# A helical minibinder for an AraC/XylS-type domain

A phenylalanine sits at the heart of this site, with other greasy side chains beside it and charged ones around the rim. It belongs to our target, an HTH araC/xylS-type domain-containing protein from Rubrivirga sp. SAORIC476. Every structure and outcome here comes from computation, not from measured binding.

Target sequence: MEEDLASDLGMSTPTFYQRFKDVTGLTPLRFQKEVRLQEARRLLLVGGADAATAGYRVGYNDPSHFSRDYKRPFGEPPMQDVERVRETADAGALD

Starting binder, 90 residues: SRARRVIREAIRLLEAIVSLLPSPAQREAVRELVRGLREGLDSGEDPVERLKREFAEFERALRDLGERRAAKRLARRLFRNIRRAVRRAR

Modelled complex:
Amino acid sequence: MEEDLASDLGMSTPTFYQRFKDVTGLTPLRFQKEVRLQEARRLLLVGGADAATAGYRVGYNDPSHFSRDYKRPFGEPPMQDVERVRETADAGALD
Amino acid sequence: SRARRVIREAIRLLEAIVSLLPSPAQREAVRELVRGLREGLDSGEDPVERLKREFAEFERALRDLGERRAAKRLARRLFRNIRRAVRRAR
């Protein structure tokens, strides 16, 4: 993934990593993880997808790996997050 | 100029970012940003002023898509880091 991107830009892989990090503040892998998890959360909360479908749609091929990665930024597993948001919506609007 | 070279590199990195985004709407928003920055290179416009305008439009597009605070925070980080690199190259 990063090697393919670096090659497309005419850069060595280390140069690409440094330049990507200079711009985004993140390595390419961490950036991809962050954007995948944000999109997965949207699919769960707005799109009505179950956890396996949301994880698969954003590029995870292992539901356990998806659940662990999801917990890190959002504090709980995908379906628990959905239930918490649903309970909060019943008590008030989610912004 | 060195500033234009920095912006060309930023454009290439933003194109790499497009390939990492899972959402078609997010990909298109970044493609529009790239298009605007590329046009700025051809115009002779002050690159810092063009960068500022294009990122303001990009943030507006993210807001219109209903993007969460995390996406907007990342967009602001991109702008600040690229602007700093352009200013250092001047």

That phenylalanine is target Phe20. The binder meets the site with helix 1, the following loop and helix 4. Each round alters the baseline, the best design so far.

## Round 1: L21A and L78A

Binder Leu21, in the loop, touches target Phe31 and Val35; Leu78, in helix 4, touches target Val23 and Thr24. Is predicted binding diminished when both become alanine?

Yes, greatly, and no reliable complex emerges. Shortening the leucines probably removes hydrophobic contact, though we cannot divide the blame.

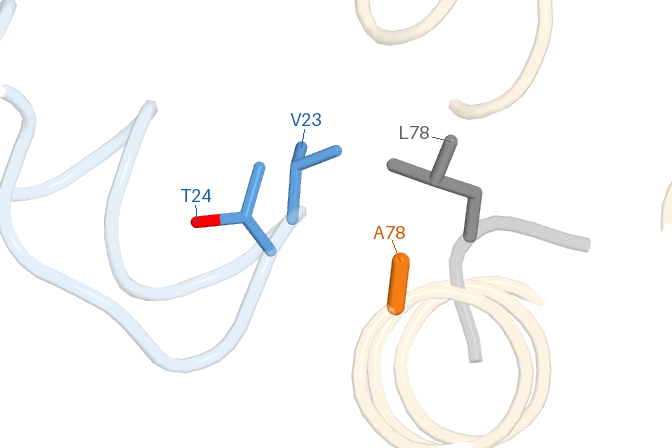
L78A beside target Val23 and Thr24, with the old side chain gray, the new one orange and target residues blue. Here and below, any dashes link polar atoms that lie close in one sampled model; the discussion ignores those that don't recur across predictions.

## Round 2: N81F

Binder Asn81, in helix 4, hydrogen-bonds to the backbone of target Asp22 and Val23 and rests against Val23. Is N81F predicted to bind more tightly than the baseline?

No, modelled binding is far weaker, and the binder's placement is uncertain. Phenylalanine cannot make those hydrogen bonds and may be too bulky.

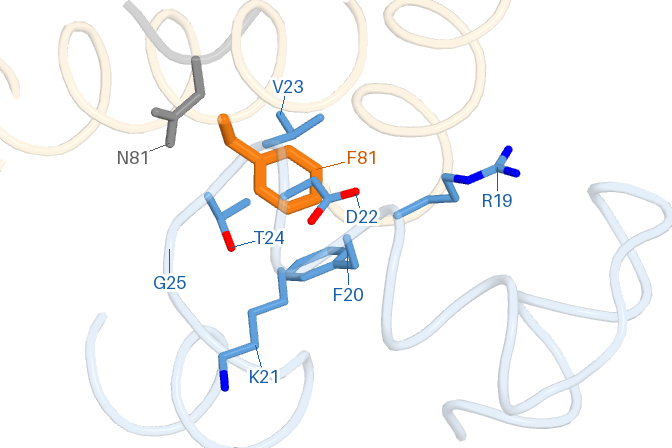
N81F laid onto the earlier design's pose, near target Asp22, Val23 and Thr24.

## Round 3: R12M and L20I

In helix 1, binder Arg12 touches target Leu9, while Leu20 nestles among target Met1, Phe20, Phe31 and Gln32. Suppose both swaps were present: would we expect a poorer binder?

Yes, a much poorer one is predicted, with no dependable pose. Isoleucine branches nearer the backbone and might fit badly, but losing the arginine could matter too.

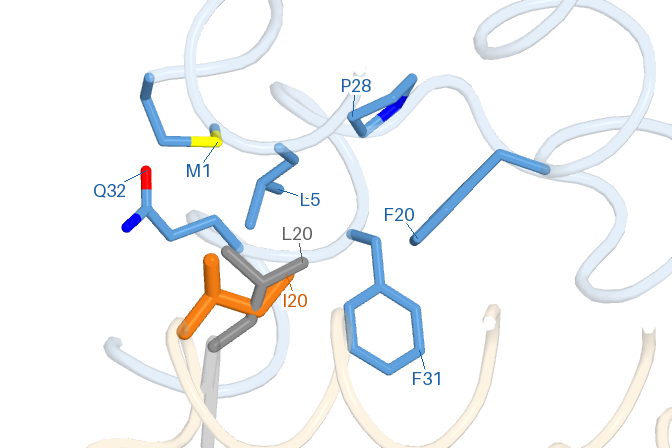
L20I among target Met1, Phe20, Phe31 and Gln32.

## Round 4: R77H

Binder Arg77, in helix 4, leans on target Thr24. Judge R77H: does computed binding drop?

Yes, the prediction falls steeply. Yet histidine touches target Thr24 and Gly25 and hydrogen-bonds to their backbone, so the contacts leave the loss unexplained.

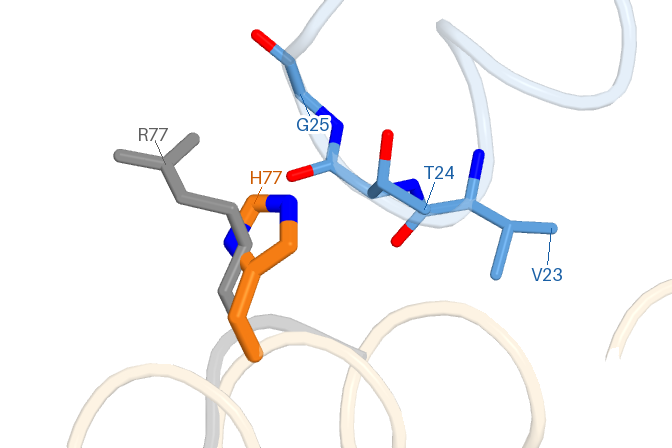
R77H beside target Val23, Thr24 and Gly25.

## Round 5: E9P and R68K

Binder Glu9, in helix 1, touches target Met11 and forms a salt bridge with target Arg19. The binder's loop residue Arg68 has no lasting contact. Does this variant bind more tightly in the model?

No, it is predicted to bind far less tightly and cannot be placed reliably. Proline, which disrupts helices, is the likelier culprit, although neither swap is isolated.

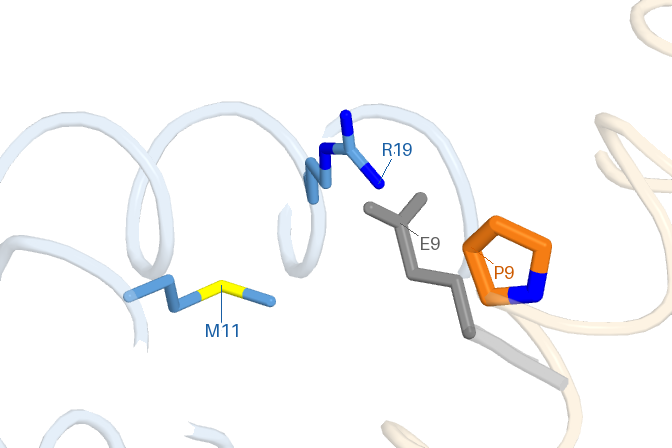
E9P near target Met11 and Arg19.

## Round 6: S19N

Binder Ser19, in helix 1, only grazes target Leu5. Would S19N change predicted binding?

Yes, it is expected to bind more weakly, even though asparagine settles against Leu5. That contact offers no explanation; perhaps this short amide suits the helix poorly.

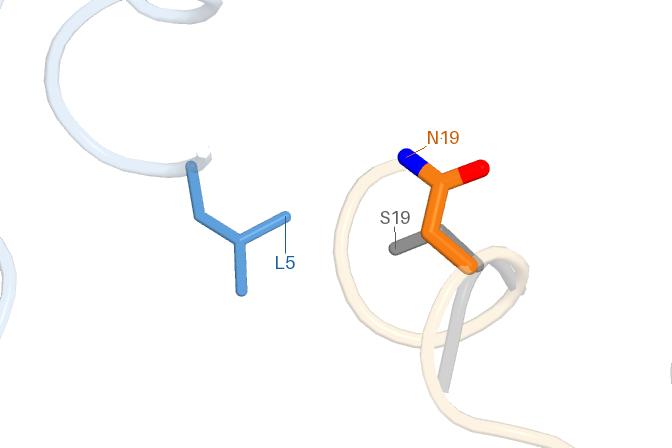
S19N beside target Leu5.

## Round 7: N81T

Return to binder Asn81 and its hydrogen bonds to the backbone of target Asp22 and Val23. Is modelled binding diminished with threonine?

Yes, the computed loss is large. Threonine still touches Val23, but the hydrogen bonds vanish. Binder Leu74 gains target Thr24, while Leu20, Leu78 and Ile82 each lose a contact. Asparagine's amide probably helps seat helix 4.

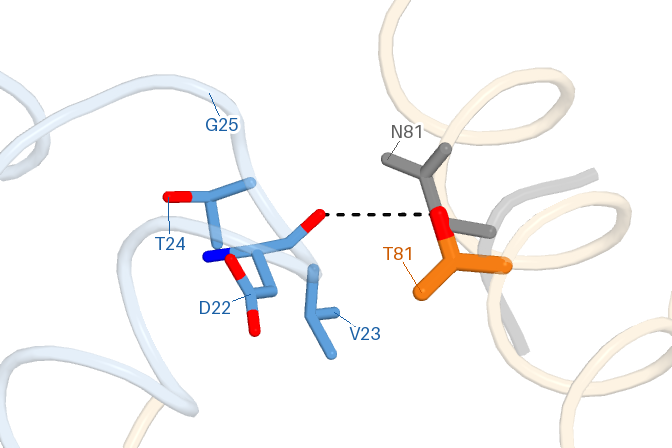
N81T near target Asp22, Val23 and Thr24.

## Round 8: E9K

Binder Glu9 touches target Met11 and pairs with target Arg19. Is the lysine variant predicted to bind more tightly?

No, expected binding is far weaker. Lysine puts a positive charge close to Arg19, so repulsion is the likely reason.

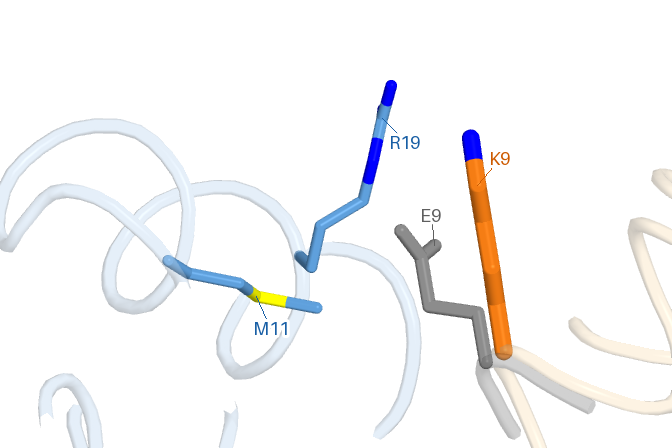
E9K near target Met11 and Arg19.

## Round 9: E9L and L20R

Suppose binder Glu9, the partner of target Arg19, becomes leucine, and binder Leu20, beside target Phe20 and Phe31, becomes arginine. Would we predict a poorer binder?

Yes, a far poorer one in the model, with no trustworthy pose. Burying a charge among hydrophobic residues is plausibly costly, though E9L may contribute.

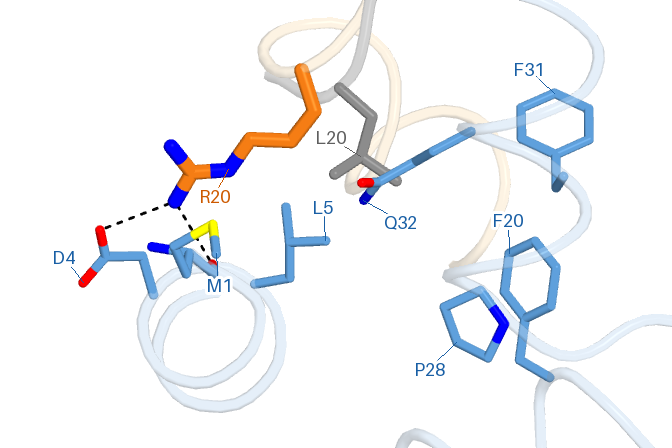
L20R among target Met1, Phe20, Phe31 and Gln32.

## Round 10: P22I and L78W

Binder Pro22, in the loop, touches target Val35 and Glu39; binder Leu78 touches target Val23 and Thr24. Does predicted binding drop with these larger side chains?

Yes, the prediction drops. Isoleucine meets target Arg36, Glu39 and Val58, and tryptophan adds target Phe31, but binder Leu13 loses target Val23. Extra bulk or a looser loop may disturb the fit.

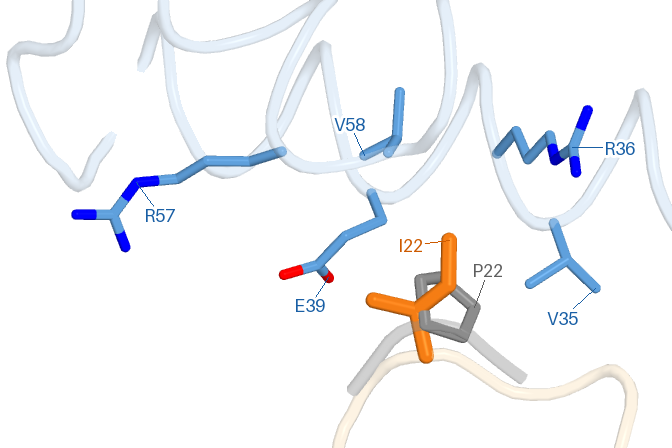
P22I near target Val35, Arg36, Glu39 and Val58.

## Round 11: S19K

Binder Ser19 still just brushes target Leu5. Is S19K expected to bind more tightly than the baseline?

Yes, it is predicted to bind more tightly and becomes the baseline. Lysine lies against Leu5 and forms a salt bridge with target Asp8, while binder Arg12 gains a hydrogen bond to the backbone of target Leu9. A long, helix-friendly side chain apparently suits this edge.

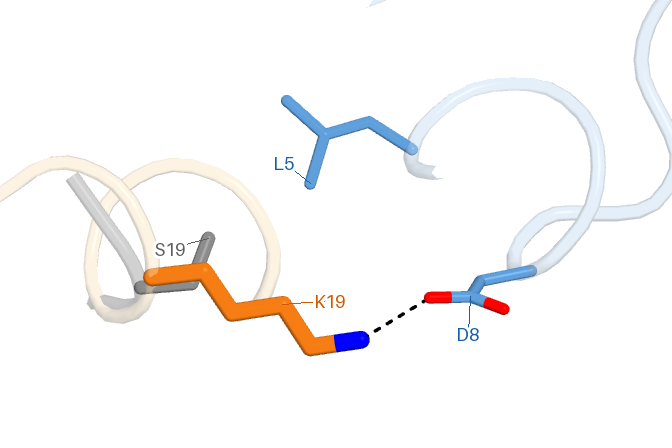
S19K beside target Leu5 and Asp8.

## Round 12: L13I and S23N

Binder Leu13, in helix 1, now touches target Phe16, Arg19 and Val23; binder Ser23, in the loop, touches target Glu39. Would these swaps alter computed binding?

Yes, it is predicted to strengthen, and both join the baseline. Ile13 adds target Phe20, as does binder Ala16, and Asn23 hydrogen-bonds to Glu39. Binder Glu9, Leu20 and Leu21 each shed a contact. Better packing, the hydrogen bond or both could account for the gain.

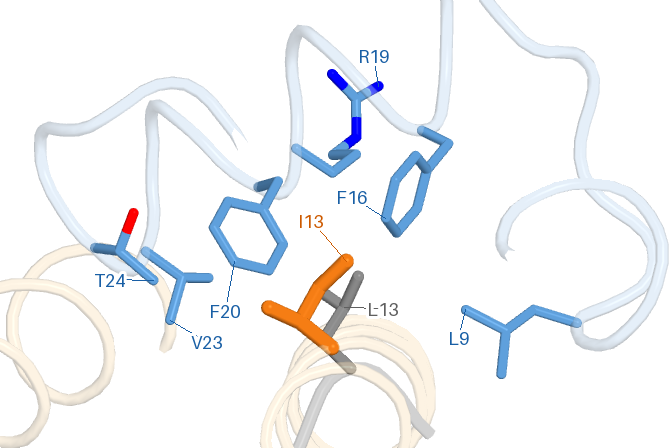
L13I among target Phe16, Arg19, Phe20 and Val23.

## Round 13: I17V

Binder Ile17, in helix 1, touches target Phe20, Thr24 and Phe31. Is predicted binding diminished by I17V?

No, it is essentially undiminished in the model, and the baseline stays. Valine loses Thr24 but keeps both aromatic rings, which presumably matter more.

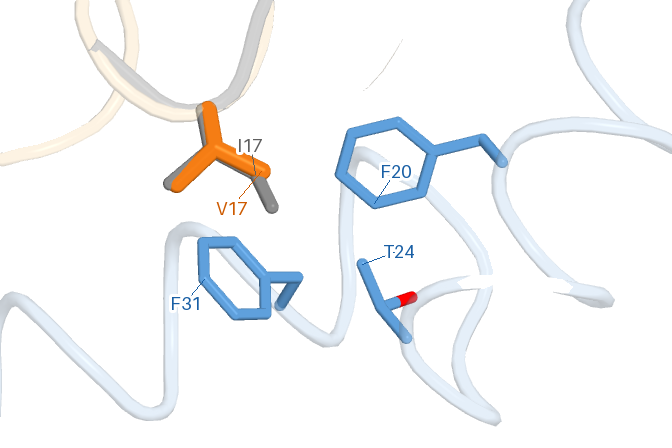
I17V beside target Phe20, Thr24 and Phe31.

## Round 14: E15D and L20F

In helix 1, binder Glu15 skims target Leu9, and Leu20 now touches target Leu5, Phe20, Phe31 and Gln32. Is this variant predicted to bind more tightly?

No, modelled binding is weaker. Asp15 has no persistent contact. The new ring adds target Pro28, but binder Ala16 loses target Phe16 and Phe20. The ring may nudge the helix outward, or aspartate may destabilize it.

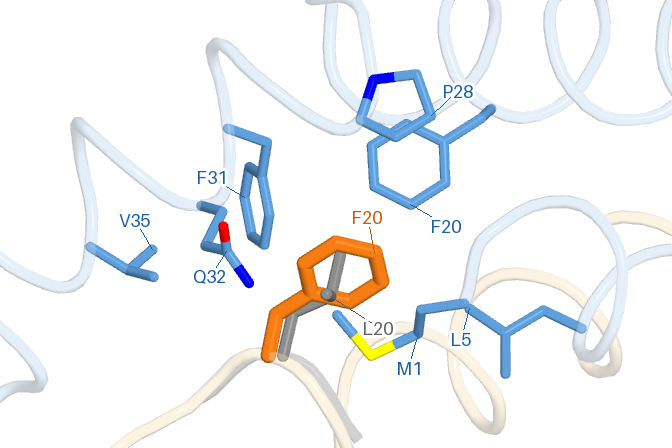
L20F among target Leu5, Phe20, Pro28, Phe31 and Gln32.

## Round 15: E9N

Binder Glu9 retains its salt bridge with target Arg19. Suppose it were asparagine: would we expect a poorer binder?

No, the prediction is about as good as before, so Glu9 stays. Asparagine scarcely reaches Arg19. On this baseline the bridge seems dispensable, which suggests that lysine's earlier problem was repulsion.

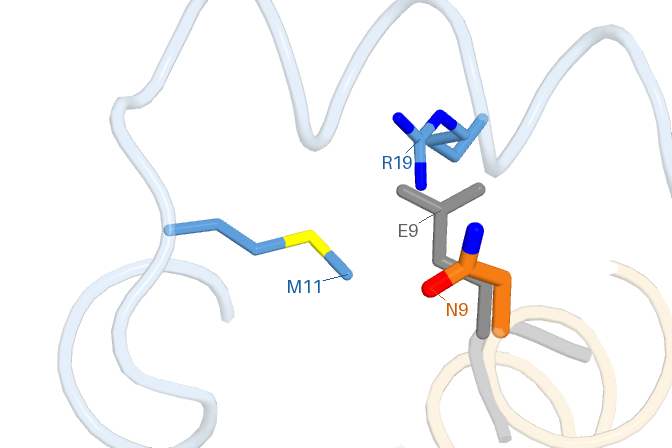
E9N near target Met11 and Arg19.

## Round 16: K19Q

Binder Lys19 lies against target Leu5 and pairs with target Asp8. Judge K19Q: does computed binding drop?

No, the prediction holds steady, and Lys19 stays. Glutamine keeps the Leu5 contact without the salt bridge, so length probably counts for more than charge.

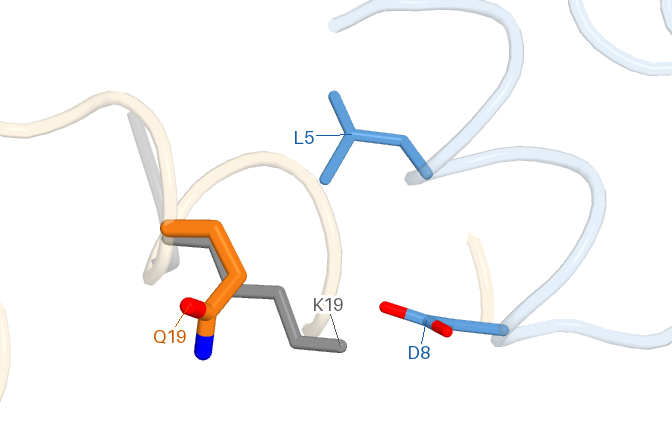
K19Q beside target Leu5 and Asp8.

## Round 17: R68Y and R77Q

Binder Arg68 now sits near the like-charged target Arg41, while binder Arg77 only grazes target Val23 and Thr24. Is this variant expected to bind more tightly?

No, predicted binding is about the same, and neither swap is kept. Tyr68 makes no sustained contact, and Gln77 grazes the same residues. Removing the like charge brings no evident benefit in this pairing.

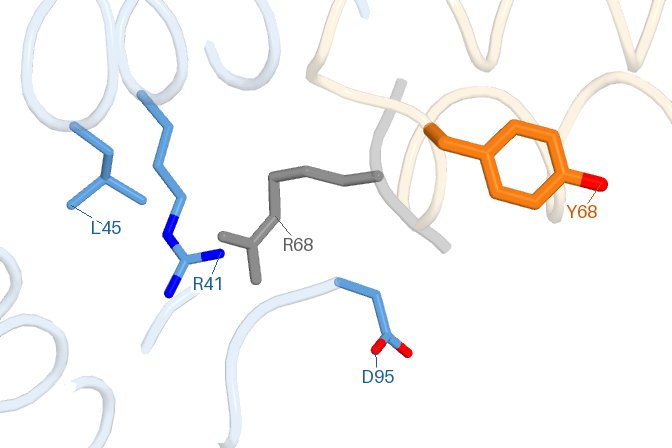
R68Y near target Arg41, Leu45 and Asp95.

## What this target wants

The best design comes from round 12 and carries S19K, L13I and S23N. It is predicted to bind far better than the start, with a confidently modelled interface.

Final binder: SRARRVIREAIRILEAIVKLLPNPAQREAVRELVRGLREGLDSGEDPVERLKREFAEFERALRDLGERRAAKRLARRLFRNIRRAVRRAR

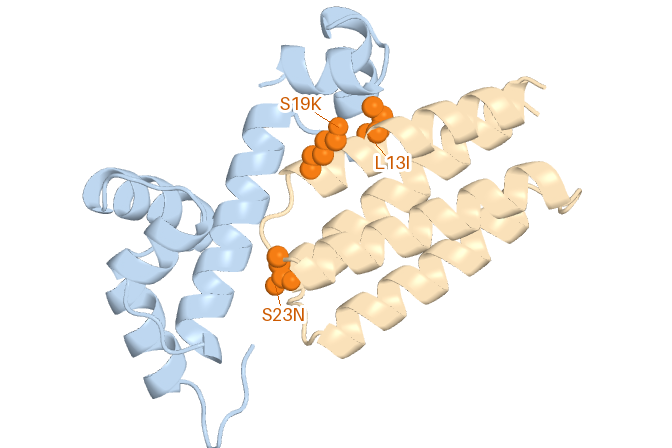
The final complex, with the target pale blue, the binder pale orange and side chains that differ from the start as orange spheres.

The predictions favor medium-sized aliphatic side chains over target Phe16, Phe20, Val23 and Phe31: binder Ile13, Ile17 or Val17, Leu20 and Leu78, with Leu21 and Pro22 against target Val35. Every variant that alters 20, 21, 22 or 78 fares worse, though each carries a second swap.

At the rim, they favor binder Asn81 for its hydrogen bonds to the target backbone, and lysine or glutamine at binder position 19 beside target Leu5. Binder Asn23, facing target Glu39, is favored in combination with Ile13. Binder position 9 accepts glutamate or asparagine.

They argue against a positive charge facing target Arg19 and, in the binder, against asparagine at 19, histidine at 77, replacing Asn81 and probably proline within helix 1. Added contacts alone do not ensure a better prediction.